The target is bacterial holo-[acyl-carrier-protein] synthase.

Target sequence: MIRTGTDIVEVNRVRKIIKSYGNKFLSKIFTKAEIVYCNSQRDPAVHFAGKFSAKESIKKALSKEFRISSLKFNKLSILNDDNGRPYLDTNLFPISNLDISISHTKTHAISVAILSNA

Starting minibinder sequence: EKLDRADLAFLFRIFYRIVYGEPASDELIRKILDKFGKASAQKFLYSYFSSDDDEPFVAFLERVLQ

Modelled complex:
Amino acid sequence: MIRTGTDIVEVNRVRKIIKSYGNKFLSKIFTKAEIVYCNSQRDPAVHFAGKFSAKESIKKALSKEFRISSLKFNKLSILNDDNGRPYLDTNLFPISNLDISISHTKTHAISVAILSNA
Amino acid sequence: EKLDRADLAFLFRIFYRIVYGEPASDELIRKILDKFGKASAQKFLYSYFSSDDDEPFVAFLERVLQ
Repeated sequence: MIRTGTDIVEVNRVRKIIKSYGNKFLSKIFTKAEIVYCNSQRDPAVHFAGKFSAKESIKKALSKEFRISSLKFNKLSILNDDNGRPYLDTNLFPISNLDISISHTKTHAISVAILSNA
Repeated sequence: EKLDRADLAFLFRIFYRIVYGEPASDELIRKILDKFGKASAQKFLYSYFSSDDDEPFVAFLERVLQ
């Protein structure tokens, strides 16, 4: 059985929200590791939008199979390997059959999450 | 920078889903923004993001539903 979730996010909306609320907003959505990574990039808002989109996709892929009360986004951590490829930190959220991919333009970030054999 | 109505709607939809585990109805989002307006909604979100828990969000929504 394969379950999927997809999401698309406007980068400029994320940029505006970060300008308005800063770390107060970021810490509600992202882990420290994610914030450090995104802020080290040339356009942090693009990377925050990508990771946010991925968290939405993960939630959509899980929503029908899990009757969780709420899934806190700062309890999901989207890390990057040495090649920059995103992956879900399974030490923080133990699930081994979930995979993600993120892509973006200057204006939009999109992601997919695939939950296999759930 | 000032957020427009669509930006605020986006934020309320996200955090409603985070707090309650389900999507907010469009009617609820409209009610929030119509009742409180942009300035008050943005000020509330600033306060909520500064807190360590979700009780301020729950209390805020209870006032909308009165």

All structures and outcomes below are computed predictions, and none has been checked by experiment.

## Mutant 1: D7Y/L8V

In terms of predicted binding, D7Y/L8V makes the binder far inferior to the incumbent, here the starting design. In the binder's first helix, Asp7 forms salt bridges with target Arg13 and Lys16, while Leu8 only grazes target Tyr21. The mutant has no reliable pose, so its contacts cannot be read. Losing the acid is a plausible cause, though the mutations are not separated.

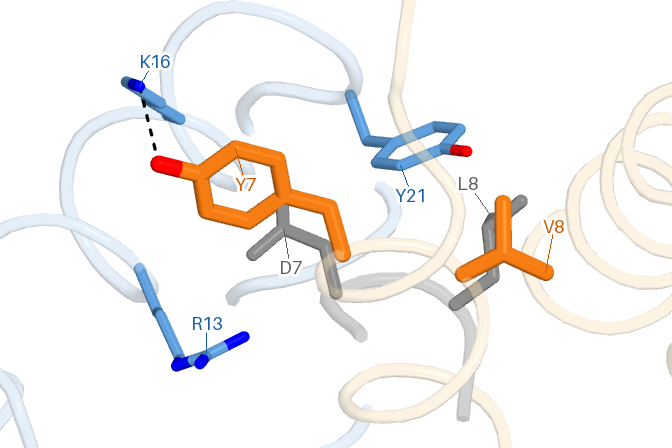
D7Y/L8V near target Arg13, Lys16 and Tyr21, with old side chains gray, new ones orange and target residues blue. Here and below, any dashes link polar atoms that lie close in one sampled model; only those that persist from model to model count as bonds in the text.

## Mutant 2: L3D/R17H

The L3D/R17H variant is predicted to associate with the target far less readily than the incumbent. Leu3, in the binder's opening loop, lies against target Lys16, Ile17, Ser20 and Tyr21, whereas aspartate merely brushes Lys16. In the first helix, histidine reduces Arg17's salt bridge with target Glu56 to a hydrogen bond. Lost nonpolar cover and lost charge pairing could both contribute.

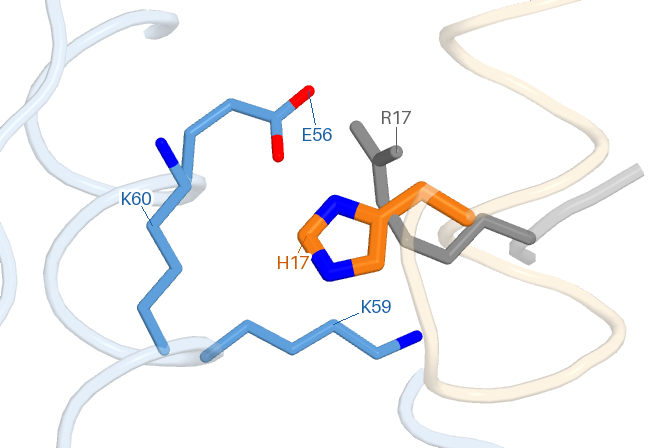
R17H beside target Glu56, Lys59 and Lys60.

## Mutant 3: Q42W/F49D

With Q42W/F49D, the modelled complex seems much more loosely bound. Both positions lie in the binder's third helix. Phe49 nestles among target Tyr21, Lys24, Phe25 and Lys28, while aspartate hardly reaches the lysines. Trp42 rests on target Ser20 and loses Gln42's backbone hydrogen bond to Tyr21. The missing ring is the likelier culprit, suggesting that these lysines offer a packing surface as well as charge.

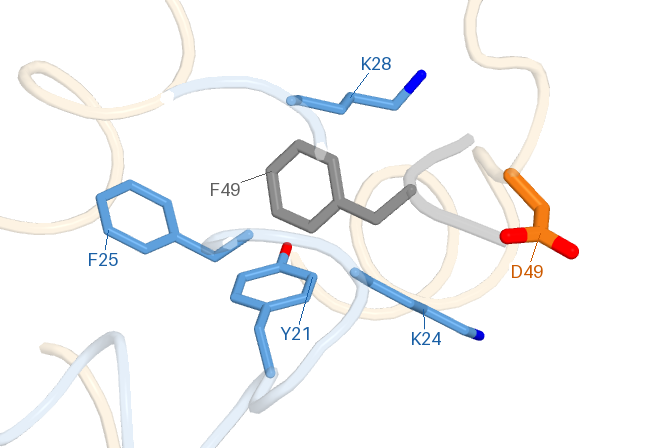
F49D facing target Tyr21, Lys24, Phe25 and Lys28.

## Mutant 4: F36L/L45F

The predicted effect of F36L/L45F on binding is favorable, and this mutant becomes the incumbent. Binder position 36, in the second helix, has no persistent target contact before or after. In the third helix, Phe45 meets target Tyr21 just as Leu45 does, while binder Tyr46 slips off target Lys24. A second aromatic ring may suit Tyr21, but the contacts show no clear gain and neither mutation can be credited alone.

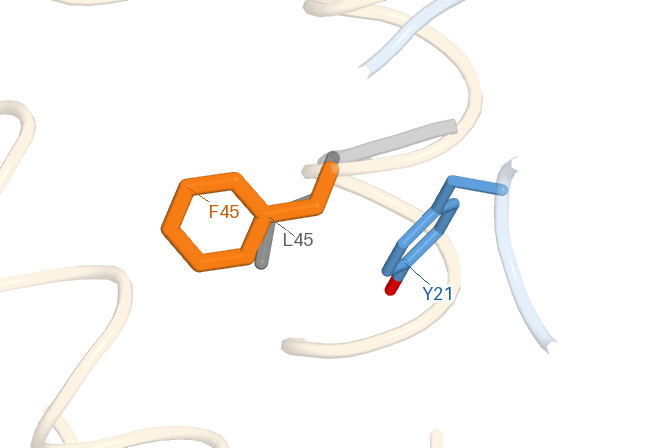
L45F against target Tyr21.

## Mutant 5: F10R

As a binder, the F10R mutant is expected to be far inferior to the incumbent. Phe10, in the first helix, covers target Val9, Arg13, Ile17 and Phe52, and arginine keeps only Val9. This single mutation marks an important position. A flexible cation probably fits poorly on a largely hydrophobic patch that already has Arg13 at its edge.

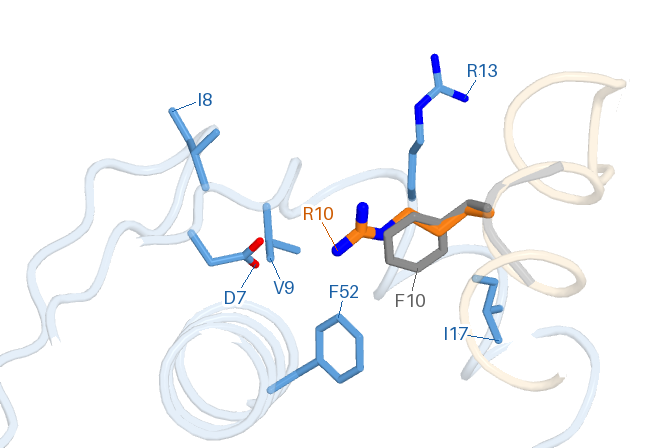
F10R among target Asp7, Ile8, Val9, Arg13, Ile17 and Phe52.

## Mutant 6: G21P/Y46L

The G21P/Y46L variant is predicted to engage the target less readily than the incumbent. Binder Gly21, in the loop after the first helix, shares a backbone hydrogen bond with target Ser69, which proline only skims. Leu46 preserves Tyr46's contact with target Tyr21. Proline's constraint on the loop or the smaller side chain at 46 could be responsible.

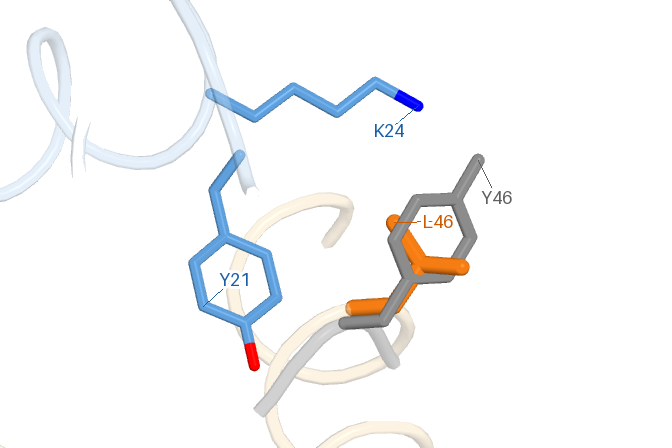
Y46L near target Tyr21 and Lys24.

## Mutant 7: E22R

With E22R, the predicted complex seems about as tightly bound, and the incumbent stays. Neither glutamate nor arginine at this binder loop position holds a lasting contact with the target. That presumably explains why even a charge reversal matters so little.

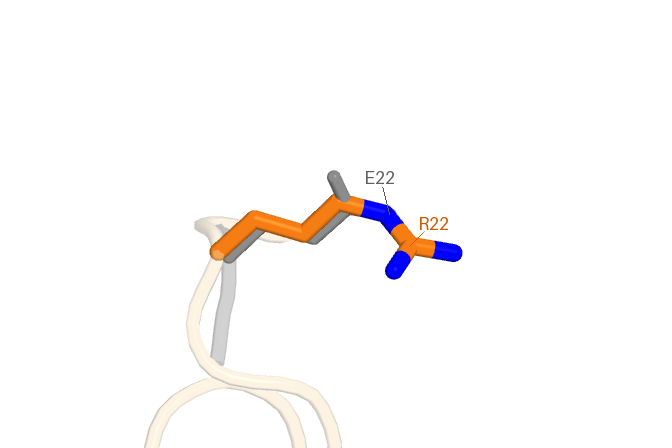
E22R, with no target residue close enough to be drawn.

## Mutant 8: E1W/D53W

For E1W/D53W, the computed verdict on binding is unfavorable. The binder's terminal Glu1 touches target Lys16 and Lys19, and its backbone hydrogen-bonds to Ser20. Tryptophan leans on Lys19 and Ser20 but gives up Lys16 and the hydrogen bond. Loop position 53 only grazes target Lys28 either way. Both mutations remove an acid near lysines, which may cost more than the rings return.

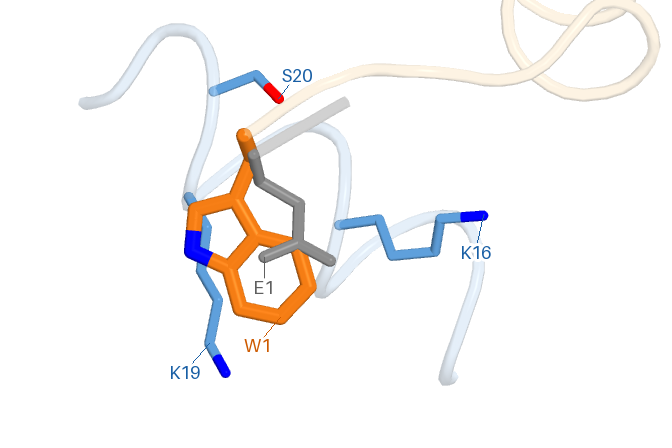
E1W beside target Lys16, Lys19 and Ser20.

## Mutant 9: Y46D/Y48V

Y46D/Y48V is expected to leave the binder inferior to the incumbent. In the third helix, Asp46 trades packing against target Tyr21 for a hydrogen bond, and Val48 loses Tyr48's contact with target Lys28. Binder Asp54 also loses its salt bridge to target Lys72. The new polar contact apparently cannot make up for these losses.

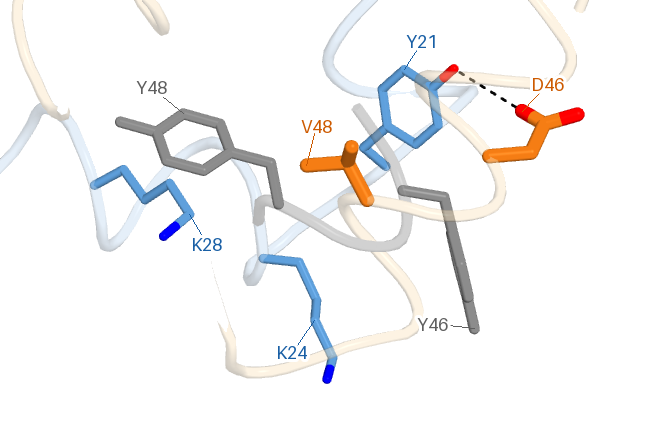
Y46D/Y48V near target Tyr21, Lys24 and Lys28.

## Mutant 10: F15V/Y48K

The F15V/Y48K variant is predicted to associate far less readily than the incumbent. Phe15, in the binder's first helix, reaches target Phe25, Lys28 and Ile29, while valine makes no stable contact. Lys48 puts a positive charge beside target Lys28, and the binder's Asp54 again parts from target Lys72. Lost hydrophobic packing and charge repulsion probably both hurt, in unknown proportions.

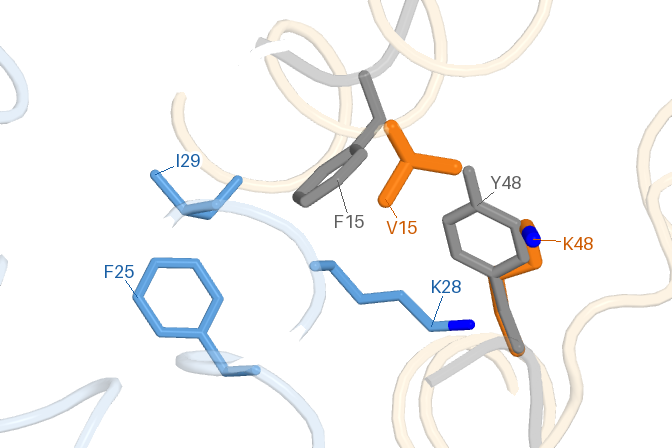
F15V/Y48K around target Phe25, Lys28 and Ile29.

## Mutant 11: R17K

With R17K, the modelled complex seems about as tightly bound, so arginine is retained. Binder Lys17 keeps the salt bridge to target Glu56, loses the backbone hydrogen bond to target Lys59 and touches Ser69. Together with the histidine in mutant 2, this suggests that a long, positively charged side chain is what counts, although that mutant also carries L3D.

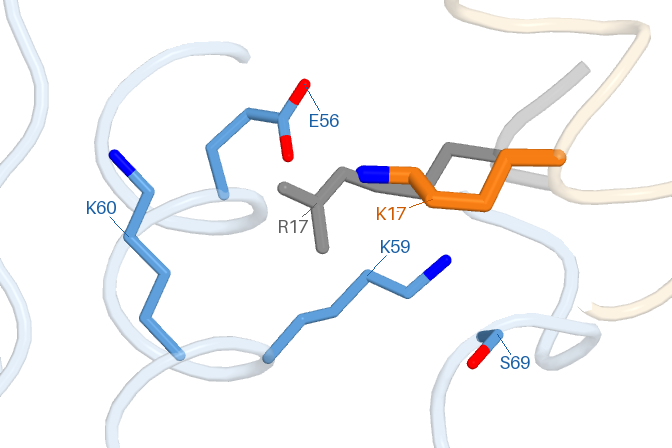
R17K with target Glu56, Lys59, Lys60 and Ser69.

## Mutant 12: E1R/L11Y

The prediction for E1R/L11Y binding is strongly unfavorable. Binder Arg1 brings a like charge close to target Lys16. In the first helix, Leu11 sits on target Ile17 and Phe25, whereas tyrosine leaves Phe25 and hydrogen-bonds to the backbone of Arg13 and Ile17. Binder Leu3 comes away from target Lys16, Ile17 and Ser20. Repulsion, the bulkier ring or both may unseat this end of the binder despite the new hydrogen bonds.

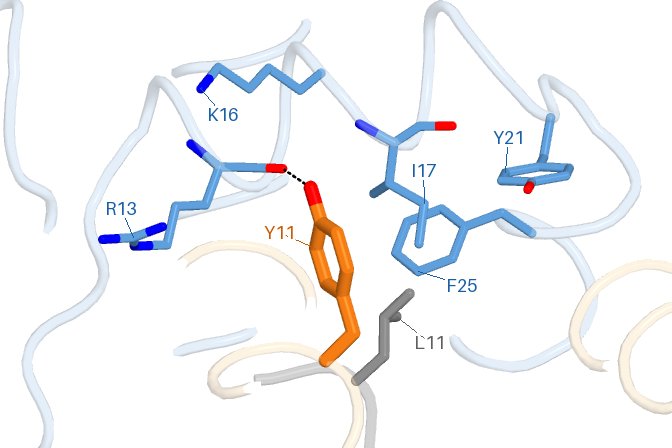
L11Y among target Arg13, Lys16, Ile17, Tyr21 and Phe25.

## Mutant 13: Q42M/Y46M

In predicted binding, Q42M/Y46M puts the binder on par with the incumbent, and it is not adopted. Binder Met42 keeps the hydrogen bond to target Tyr21, which comes from the backbone and so needs no glutamine. Met46 takes over tyrosine's packing on the same residue. An aromatic ring therefore seems dispensable at 46, at least in this pairing.

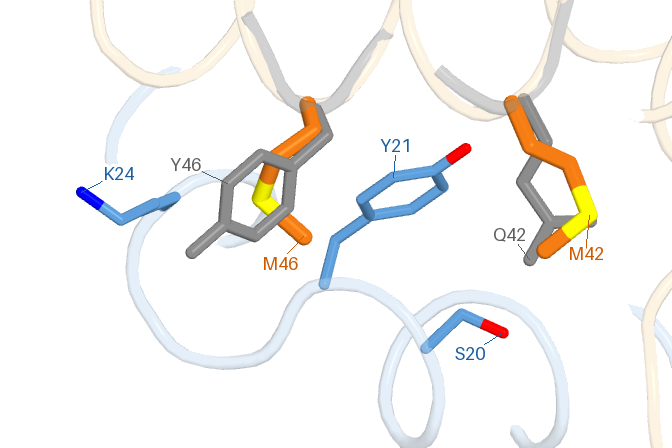
Q42M/Y46M near target Ser20, Tyr21 and Lys24.

## Mutant 14: A6W/G21Q

The A6W/G21Q variant is predicted to bind about as readily as the incumbent, which remains in place. Trp6, in the binder's first helix, only brushes target Arg13, as alanine does. Binder Gln21 exchanges the backbone hydrogen bond with target Ser69 for contact with Ser70. That bond appears replaceable, so its loss alone may not explain mutant 6.

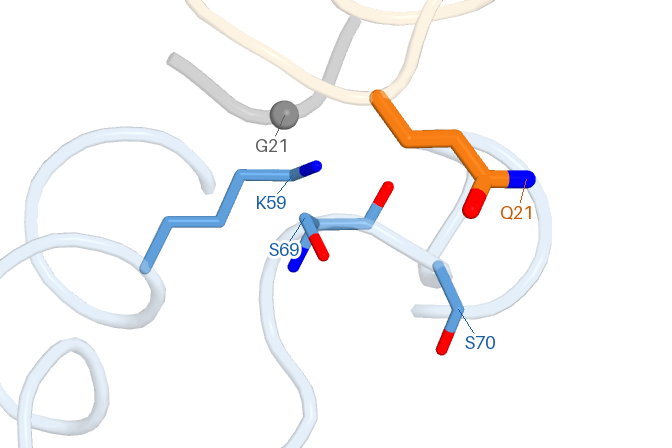
G21Q near target Lys59, Ser69 and Ser70.

## Mutant 15: D7I

With D7I, the computed complex seems more loosely bound. Isoleucine lies against target Arg13, Lys16 and Ile17 but cannot form aspartate's salt bridges, and binder Asp4 loses its own bridge to Lys16. This isolated mutation supports the reading of mutant 1: charge pairing appears more valuable here than added nonpolar contact.

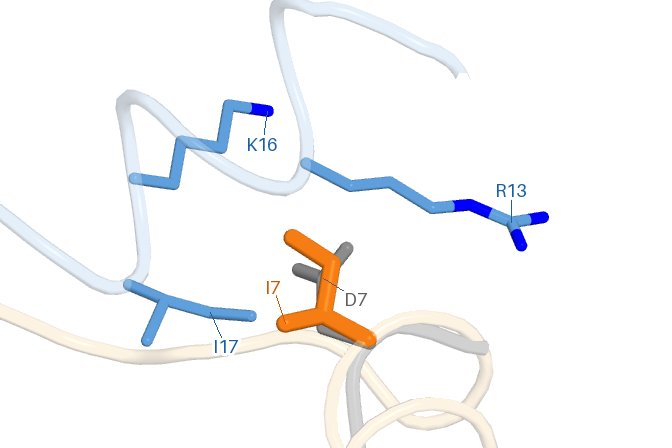
D7I beside target Arg13, Lys16 and Ile17.

## Mutant 16: Q42A

Q42A is judged favorable for predicted binding, and it is carried forward with F36L/L45F as the new incumbent. Binder Ala42 keeps the backbone hydrogen bond to target Tyr21, while Glu1 loses its bond to target Ser20. The contacts do not explain the gain. Alanine's small size and preference for helices may help seat the third helix.

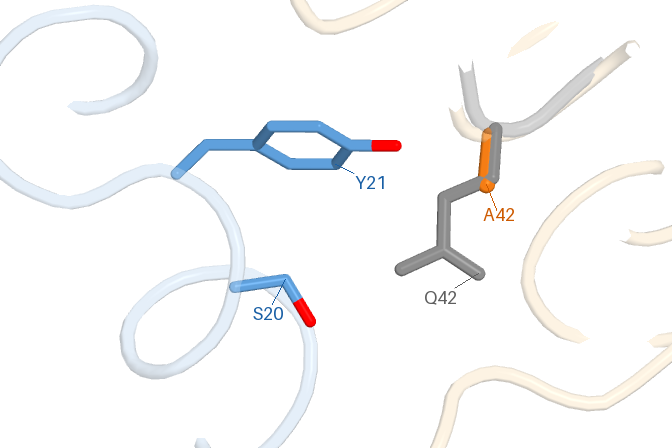
Q42A near target Ser20 and Tyr21.

## Mutant 17: F10W

F10W is predicted to make the binder inferior to the incumbent. Tryptophan retains target Arg13, Ile17 and Phe52 but loses Val9, and binder Ile14 leaves target Phe73. Binder Phe15, Tyr48 and Asp54 gain contacts around target Phe25 and Lys28, without rescuing the mutant. The larger ring may shift the helix, so size seems to matter here as well as hydrophobicity.

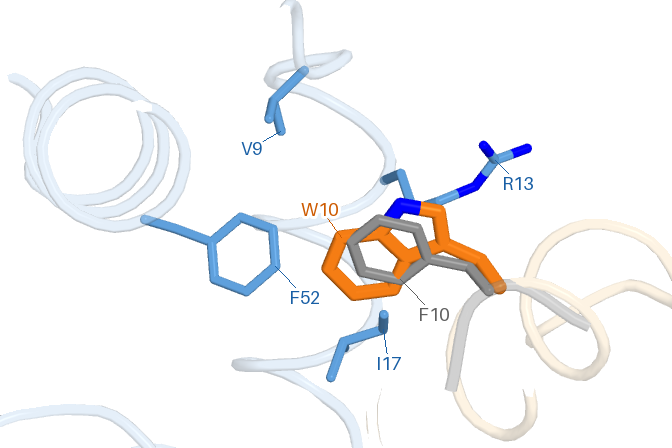
F10W among target Val9, Arg13, Ile17 and Phe52.

## Final design

The best design overall is mutant 16, which carries F36L/Q42A/L45F. It has a confidently modelled interface and is predicted to bind better than the start.

Final sequence: EKLDRADLAFLFRIFYRIVYGEPASDELIRKILDKLGKASAAKFFYSYFSSDDDEPFVAFLERVLQ

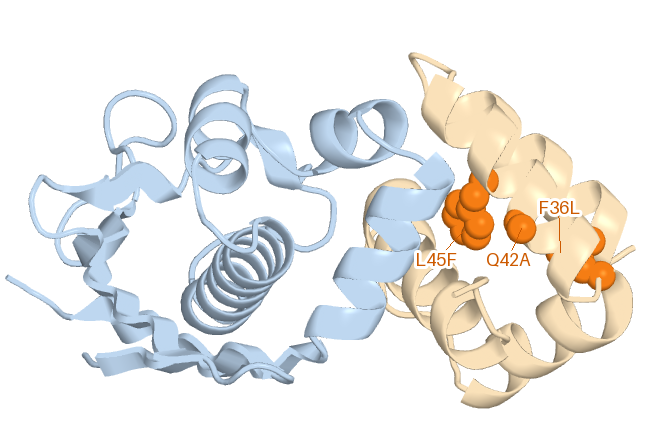
The whole final complex, with the target pale blue, the binder pale orange and the side chains that differ from the start as orange spheres.

## What the target wants

The predictions favor a hydrophobic face on the binder's first helix. Phe10, over target Val9, Arg13, Ile17 and Phe52, has the clearest support, since both arginine and tryptophan do worse. Leu11 and Phe15 extend this face toward target Phe25 and Ile29, and Leu3 adds cover from the opening loop, though these are tested only in paired mutations. Binder Ile14 and Ile18 contact target Phe73 and are never varied.

On the third helix, the predictions favor large side chains around target Tyr21: phenylalanine at 45 and 49, and tyrosine or perhaps methionine at 46. Alanine is preferred at 42, where the backbone supplies the hydrogen bond.

The surrounding target surface is mostly basic, and the favored design meets it with acids. Binder Asp7 pairs with target Arg13 and Lys16, Asp4 with Lys16, Glu1 with Lys19, and Asp54 with Lys72. Binder position 17 is the exception, with arginine or lysine facing target Glu56.

The predictions argue against putting charges into the hydrophobic contacts, shrinking the phenylalanines at 15 and 49, trading acids for bulk, or placing cations beside target Lys16 and Lys28. Binder positions 6 and 22, which have little or no contact, appear tolerant of change.